# Side-chain swaps in a nanobody directed at YbeY

The starting design was a nanobody (VHH) modelled against the endoribonuclease YbeY from an Anaerolineae bacterium. Residues are numbered sequentially along each chain, not by an antibody scheme.

Target sequence: MPLEIDVQIDEVFEEQVALDGLRAAVEVTLLREGITSAGVSVMVGSDDLLHQLNLDYRGIDAPTDVLSFSAQEDAEDAAAQFVIAPEALEFLGDVVISFPYAARQASAAGHSTAREMHLLAIHGTLHLLGYDHATAEEEAVMWAKQDEILASLPAEE

Starting design: QVQLQESGGGLVQAGGSLRLSCAASGYPIIPLHVGWYRQAPGKEREFVAAIRLVGHAYYADSVKGRFTISRDNAKNTVYLQMNSLKPEDTAVYYCAARGARRGSPVYWGQGTQVTVSS

Backbone model:
Amino acid sequence: MPLEIDVQIDEVFEEQVALDGLRAAVEVTLLREGITSAGVSVMVGSDDLLHQLNLDYRGIDAPTDVLSFSAQEDAEDAAAQFVIAPEALEFLGDVVISFPYAARQASAAGHSTAREMHLLAIHGTLHLLGYDHATAEEEAVMWAKQDEILASLPAEE
Amino acid sequence: QVQLQESGGGLVQAGGSLRLSCAASGYPIIPLHVGWYRQAPGKEREFVAAIRLVGHAYYADSVKGRFTISRDNAKNTVYLQMNSLKPEDTAVYYCAARGARRGSPVYWGQGTQVTVSS
């Protein structure tokens, strides 16, 4: 089974987000990391959605730009396996992005919202693959990967 | 903590359809995983279908192509559309949800009976 990247965009943002661009950002990230068979789901939603998820699952009562929910970490809980299906081993997880948060970050950074959305999708996908930025060394590795992937995406300026 | 209420079970003839609903409430408000399990008399509880937050779905081989799981996050409700029902689908169907953190308990509903007559 090749790459399956499913993108759902909250209908209030559908006209402002290019689905194919987000799919490509995730796909290129996976391919550059040597992964040719995997599933990832992406959701684009509101600040309220990301706020609630951040509180519920990270204990942080604040909105945020992107959250990742690894399916691989769920599978490691063998004593309480929730899903028993072969394809579950190929699904990496969910990436959830706040469009309003991304738009504000893009404006502050001086680039397009589309570019910010691509950066967040790449960032979230790298987290599903196990990259982190808790230390300076981890952060440097992750930034280098993000830069490489972003440079490889189509960019017409 | 998550509370789950199933509905939509009943008696149906083979080849018929039923739609089960699972309404989720409590904290956290948005369950990361929701699924359906079933238990027939004298058998172990078995996996039927599950759906993740963003809609990625899993199915047991015995129900693929006949059952469809979906979710409506605005209503905090997960649905199981069961088509082409067979007598072997007869069971108590349980909705289950798991918290996002590793080691979180699985929360179970009370179950709803589905009986498929020949």

The binder's CDR1 lay against the target helix bearing Leu53 and Tyr57, while CDR2 met the strands carrying Ser41, Phe69 and Asp94. Framework and CDR3 side chains gathered around Phe82 and Val83 in a target loop. All structures and effects described here came from computation, not experiment. Each design was built from the running best and compared with it.

## 1. Arginine 52 to lysine

The binder's Arg52, in CDR2, formed salt bridges with target Asp74 and Asp94, hydrogen-bonded to the Phe69 backbone, and packed against Ala71 and Phe91. With lysine, the design ranked far worse and could not be placed reliably on the target. Positive charge alone was apparently insufficient, perhaps because lysine lacks arginine's broad, multidirectional hydrogen-bonding group.

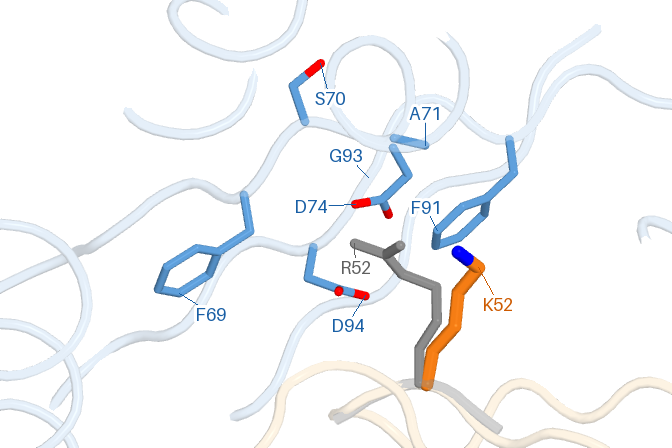
Arginine 52 to lysine near target Phe69, Asp74 and Asp94, with the old side chain gray, the new one orange and target residues blue. Only one of the repeated predictions is pictured each time, with dashes for its possible hydrogen bonds; a bond that most other predictions lack is treated as absent in the text.

## 2. Arginine 52 to proline and tyrosine 59 to glutamate

This design replaced the same arginine together with CDR2's Tyr59, which only grazed target Ala85 and Glu87. Predicted binding was much weaker, and no dependable binding mode emerged. Proline cannot form salt bridges and constrains the backbone, a plausible cause, although the swaps were not separated.

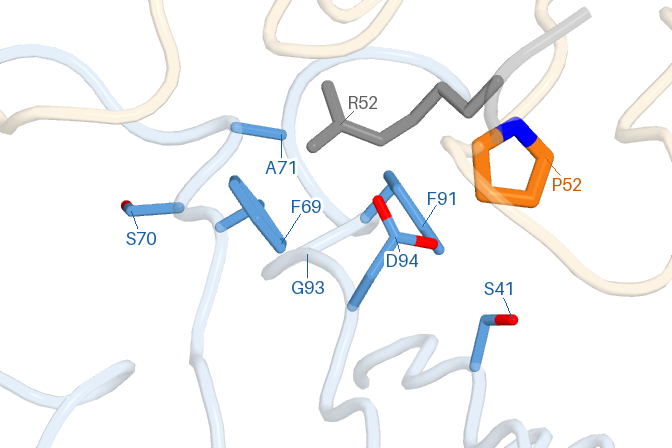
Arginine 52 to proline near target Phe69, Phe91 and Asp94.

## 3. Arginine 52 to glutamate

Glutamate reversed the charge of the residue linking target Asp74 and Asp94. The swap was predicted to impair binding severely and left the placement uncertain. A carboxylate would probably be repelled by these aspartates.

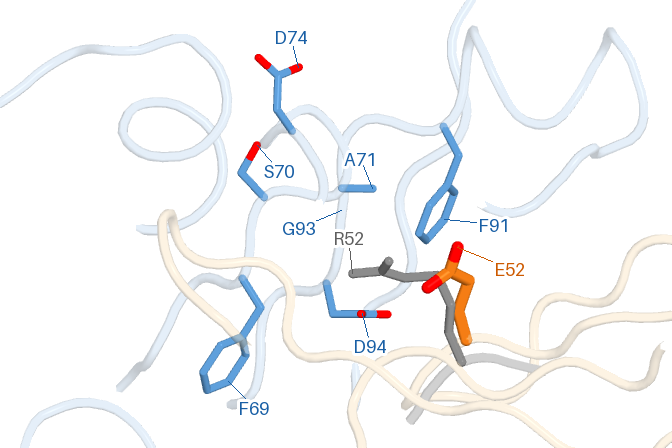
Arginine 52 to glutamate near target Asp74 and Asp94.

## 4. Tyrosine 59 to serine

Tyr59, at the margin of the interface near target Ala85 and Glu87, was swapped alone. The design ranked about the same and was not kept. Serine still brushed Glu87, suggesting that the ring had contributed little. In CDR1, Pro28 and Pro31 gained contacts with the target helix while Leu32 lost others.

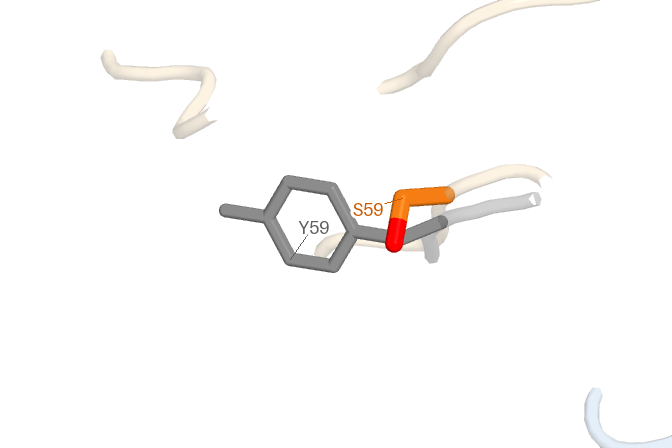
Tyrosine 59 to serine, with no target residue close enough to be drawn.

## 5. Valine 54 to tyrosine

CDR2's Val54 rested on target Ser41, Val42, Met43 and Asp94, and its backbone hydrogen-bonded to Gln8. Predicted binding was weaker with tyrosine. The Gln8 bond and Met43 contact survived, but the ring reached toward Leu49, Leu53 and Val96 in place of the other partners. It was probably too large for the original niche.

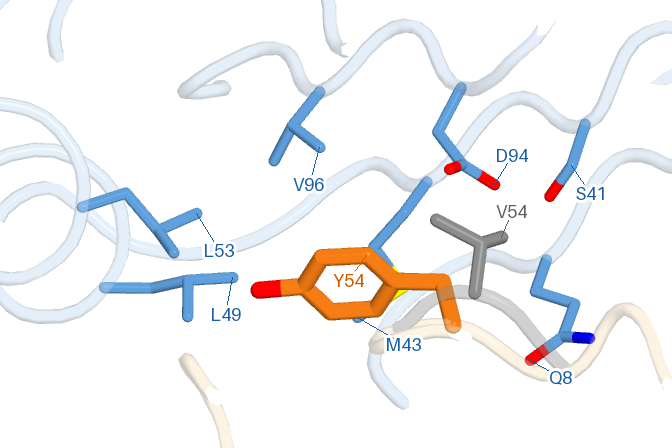
Valine 54 to tyrosine near target Met43, Leu49, Leu53 and Val96.

## 6. Histidine 56 to isoleucine

The binder's His56, also in CDR2, packed against target Phe91. Isoleucine ranked far worse and yielded no trustworthy pose. A branched aliphatic group may substitute poorly for a flat ring beside phenylalanine, though that contact hardly explained so large an effect.

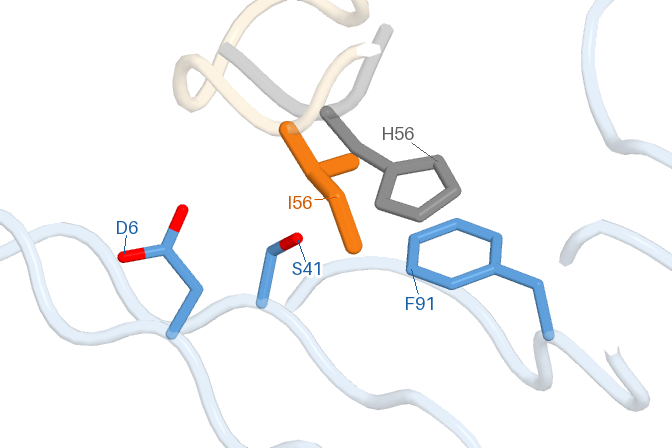
Histidine 56 to isoleucine near target Asp6, Ser41 and Phe91.

## 7. Histidine 33 to isoleucine

CDR1's His33 hydrogen-bonded to target Asp74 and packed against both it and Phe82. The swap was predicted to improve binding greatly, and this design became the running best. Ile33 retained only the Phe82 contact, while the binder's Pro28, Pro31 and Ala100 gained packing and its Leu32 and Leu53 lost some contacts. A nonpolar side chain probably suited Phe82 better, and Asp74 already had partners in the binder's Arg52 and Arg98.

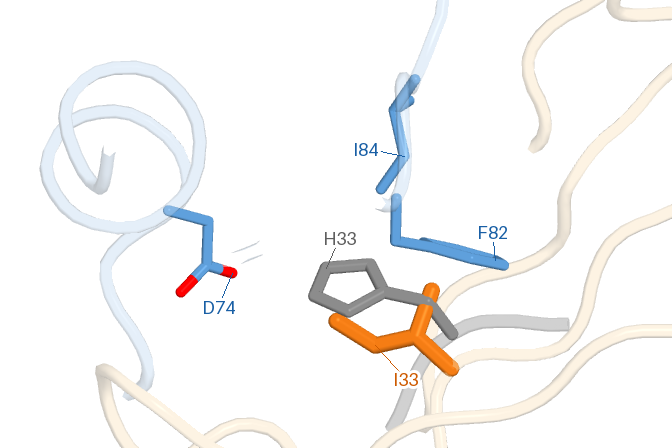
Histidine 33 to isoleucine near target Asp74, Phe82 and Ile84.

## 8. Histidine 56 to arginine

On the Ile33 background, arginine replaced the histidine lying against target Phe91. Predicted binding was far weaker. Arg56 nevertheless still touched Phe91, formed salt bridges with target Glu4 and Asp6, and hydrogen-bonded to the Glu4 backbone. These contacts did not explain the decline; the compact ring may simply have fitted better.

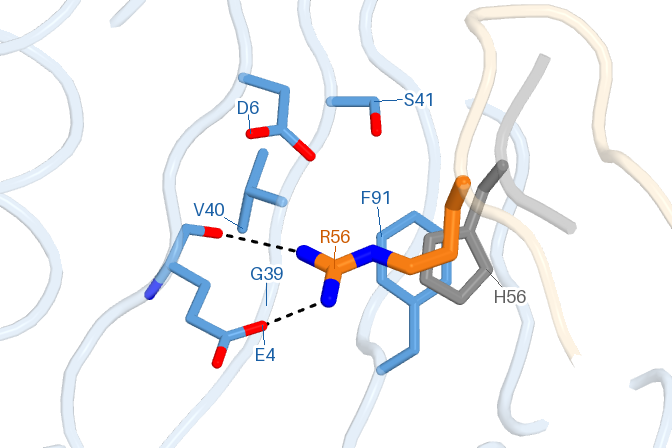
Histidine 56 to arginine near target Glu4, Asp6 and Phe91.

## 9. Histidine 56 to arginine and alanine 57 to threonine

The same swap beside target Phe91 was combined with one at the binder's Ala57, which had no persistent target contact. This design also ranked far worse. Arg56 again paired with Glu4 and Asp6, while Thr57 remained unengaged and evidently did not offset the histidine's replacement.

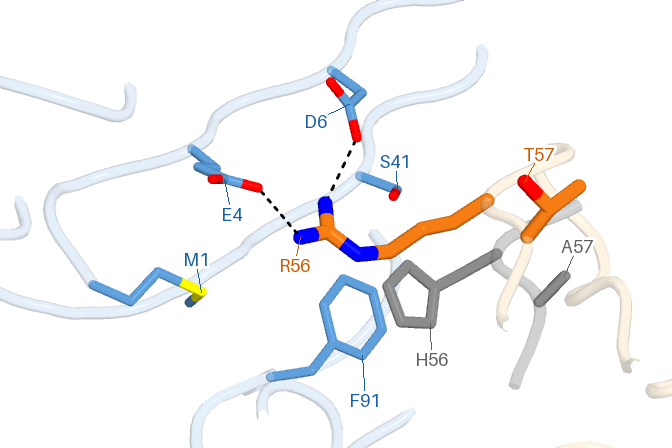
Histidine 56 to arginine and alanine 57 to threonine near target Glu4, Asp6 and Phe91.

## 10. Arginine 52 to tryptophan

Tryptophan replaced the arginine that bound target Asp74, Asp94 and the Phe69 backbone. The swap was predicted to impair binding markedly. Trp52 preserved the packing against Ala71 and Phe91 but none of the polar bonds, suggesting that bulk could not substitute for them.

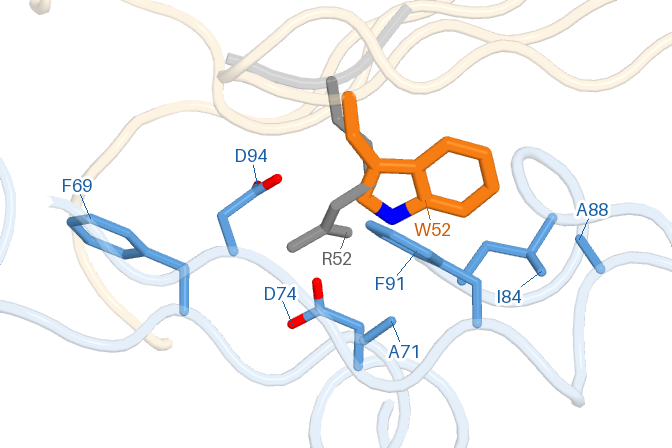
Arginine 52 to tryptophan near target Ala71, Asp74, Phe91 and Asp94.

## 11. Isoleucine 29 to alanine

Ile29, in CDR1, made no lasting contact with the target. Alanine gave stronger predicted binding, and the design became the running best. Ala29 packed against target Gln52 and made a backbone hydrogen bond to Asp56. The binder's Pro28 moved from Gln52 onto Asp56 and Tyr57, and its Tyr27 now bonded to the Asp56 backbone. Removing bulk probably let the loop settle more favorably against the helix.

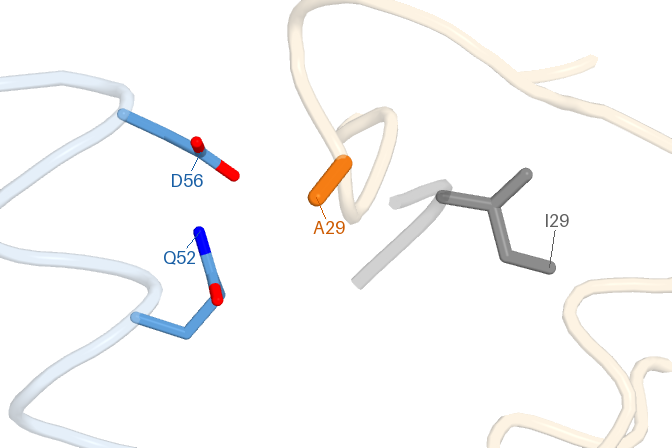
Isoleucine 29 to alanine near target Gln52 and Asp56, with the old binder laid onto the new pose.

## 12. Tyrosine 27 to phenylalanine and arginine 52 to glycine

The binder's Tyr27 packed against target Asp56 and bonded to its backbone, while Arg52 bridged Asp74 and Asp94. Swapping both made predicted binding much weaker. The binder shifted, Phe27 disengaged, and Gly52 only skimmed Phe91 and Asp94. Loss of the arginine could have sufficed, so the value of the tyrosine hydroxyl remained unresolved.

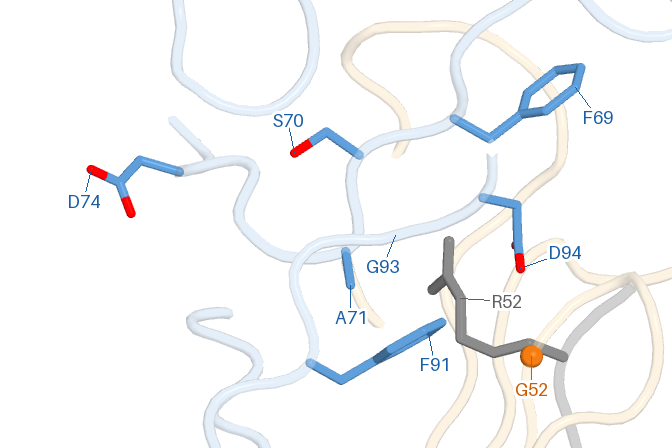
Arginine 52 to glycine near target Asp74, Phe91 and Asp94.

## 13. Valine 54 to leucine and valine 106 to isoleucine

In the running best, Val54 touched target Ser41, Met43 and Asp94 and bonded to Gln8, while CDR3's Val106 touched Phe82. The design ranked better, and both swaps were carried forward. Leu54 kept valine's contacts and added Val42, Ile106 stayed on Phe82, and the binder's Lys64 regained a salt bridge with target Glu87. Modest aliphatic enlargement may have filled space without the displacement seen with Tyr54, but neither swap could be credited alone.

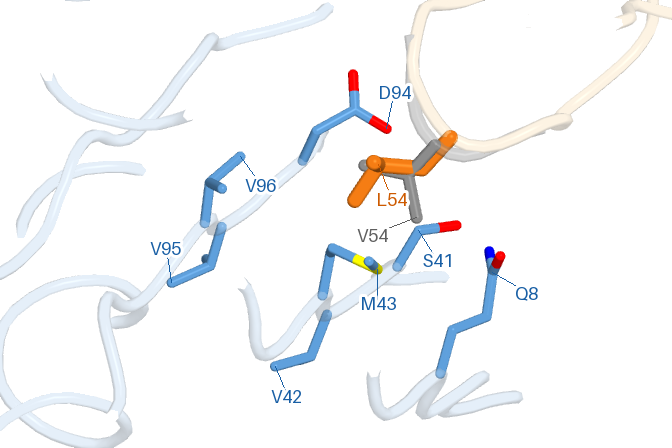
Valine 54 to leucine near target Ser41, Val42, Met43 and Asp94.

## 14. Isoleucine 33 to tyrosine and arginine 52 to tyrosine

Tyrosines replaced Ile33, against target Phe82, and Arg52, between target Asp74 and Asp94. Together they were predicted to impair binding substantially. Tyr33 still met Phe82, whereas Tyr52, like tryptophan, kept only Ala71 and Phe91. The missing polar bonds were the likely cause, leaving the effect of Tyr33 unclear.

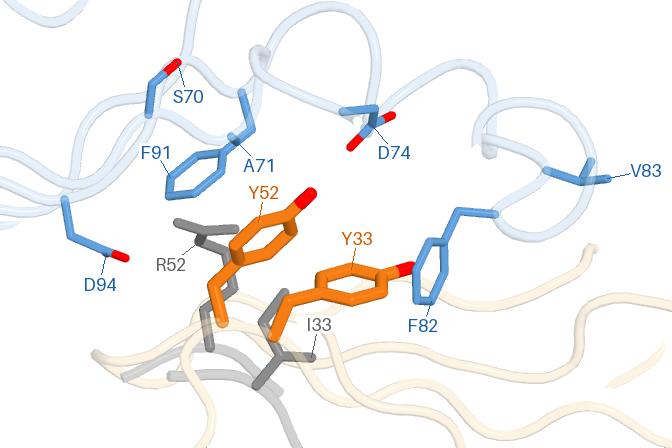
Isoleucine 33 to tyrosine and arginine 52 to tyrosine near target Asp74, Phe82, Phe91 and Asp94.

## 15. Valine 34 to methionine and histidine 56 to glycine

CDR1's Val34 lay just within reach of target Phe82, and His56 rested on Phe91. The design ranked far worse. Met34 remained peripheral, Gly56 lost contact with the target, and the binder's Arg98 lost its salt bridge with Asp74. Earlier swaps pointed to removal of the histidine, though methionine may have contributed.

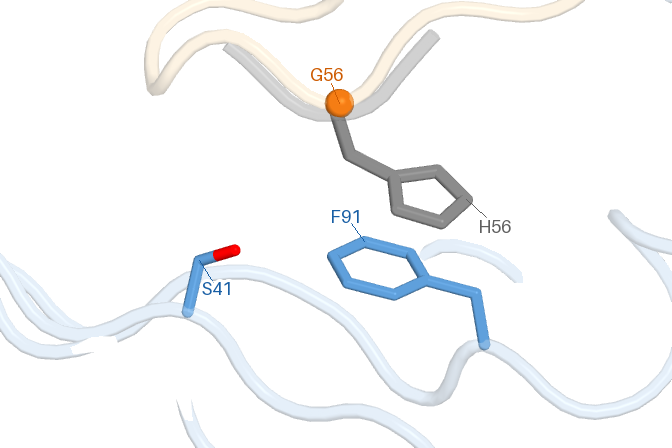
Histidine 56 to glycine near target Ser41 and Phe91.

## 16. Valine 34 to threonine

Val34, only marginally in contact with target Phe82, was swapped alone. Predicted binding was weaker. Thr34 was similarly peripheral, but the binder's Tyr27, Pro28 and Ala29 lost contacts with the target helix. Valine may have helped position CDR1 from within the nanobody.

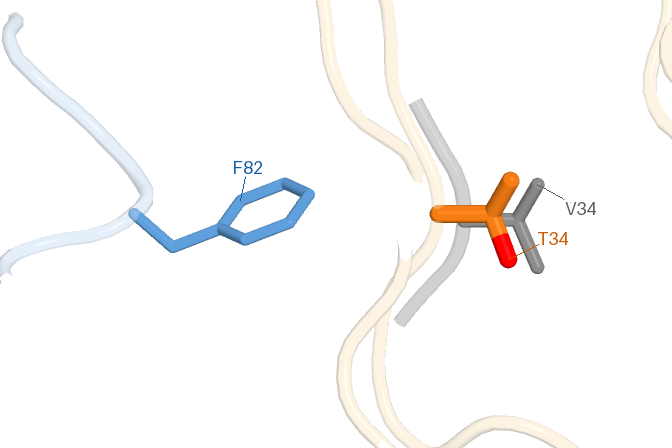
Valine 34 to threonine near target Phe82.

## 17. Tyrosine 58 to leucine and alanine 100 to isoleucine

CDR2's Tyr58 packed against target Val83 and Ala88, and CDR3's Ala100 against target Tyr57. With both swapped, the design ranked far worse. Leu58 kept only Ala88, Ile100 met target Asp56 instead of Tyr57, and CDR1 lost contacts with the helix. Reduced loop coverage or crowding at the helix could have been responsible.

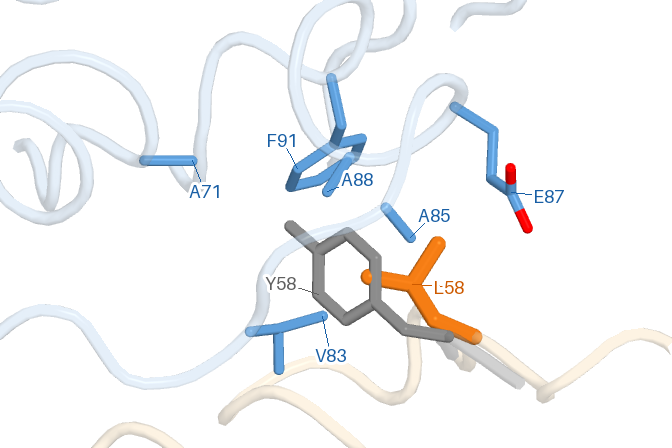
Tyrosine 58 to leucine near target Val83 and Ala88.

## The best design and the target's preferences

Design 13 was the best overall, carrying Ala29, Ile33, Leu54 and Ile106. It ranked far better than the start, and its interface was predicted with confidence.

Final design: QVQLQESGGGLVQAGGSLRLSCAASGYPAIPLIVGWYRQAPGKEREFVAAIRLLGHAYYADSVKGRFTISRDNAKNTVYLQMNSLKPEDTAVYYCAARGARRGSPIYWGQGTQVTVSS

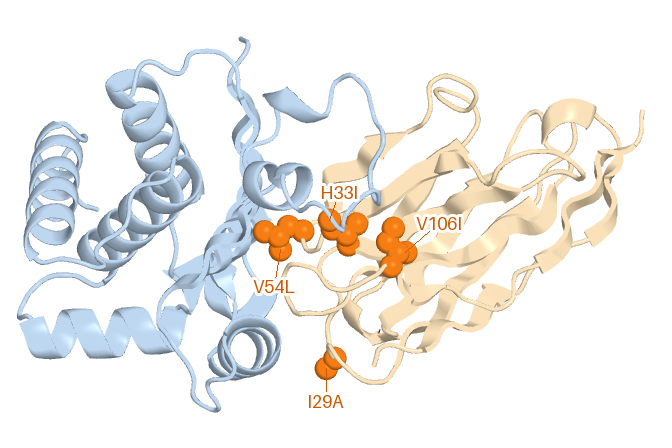
The whole final complex, with the target pale blue, the binder pale orange and side chains that differ from the start as orange spheres.

The predictions favored arginine at binder position 52, joining target Asp74, Asp94 and the Phe69 backbone, and histidine at 56 against Phe91. Every design replacing either ranked far worse, even when charge was preserved or new salt bridges formed.

Around target Phe82, they favored nonpolar packing, most clearly from isoleucine at 33, alongside the binder's Tyr37, Ala96 and Ile106. Against the target helix, they favored a small residue at 29, with CDR1 backbone bonds to Asp56 and Tyr57. Position 54 appeared to suit a medium-sized aliphatic side chain over Ser41 to Met43, while 59 tolerated serine.

The predictions argued against tyrosine at 54 and threonine at 34. They also supported keeping Tyr58 and Ala100, although these were only changed together.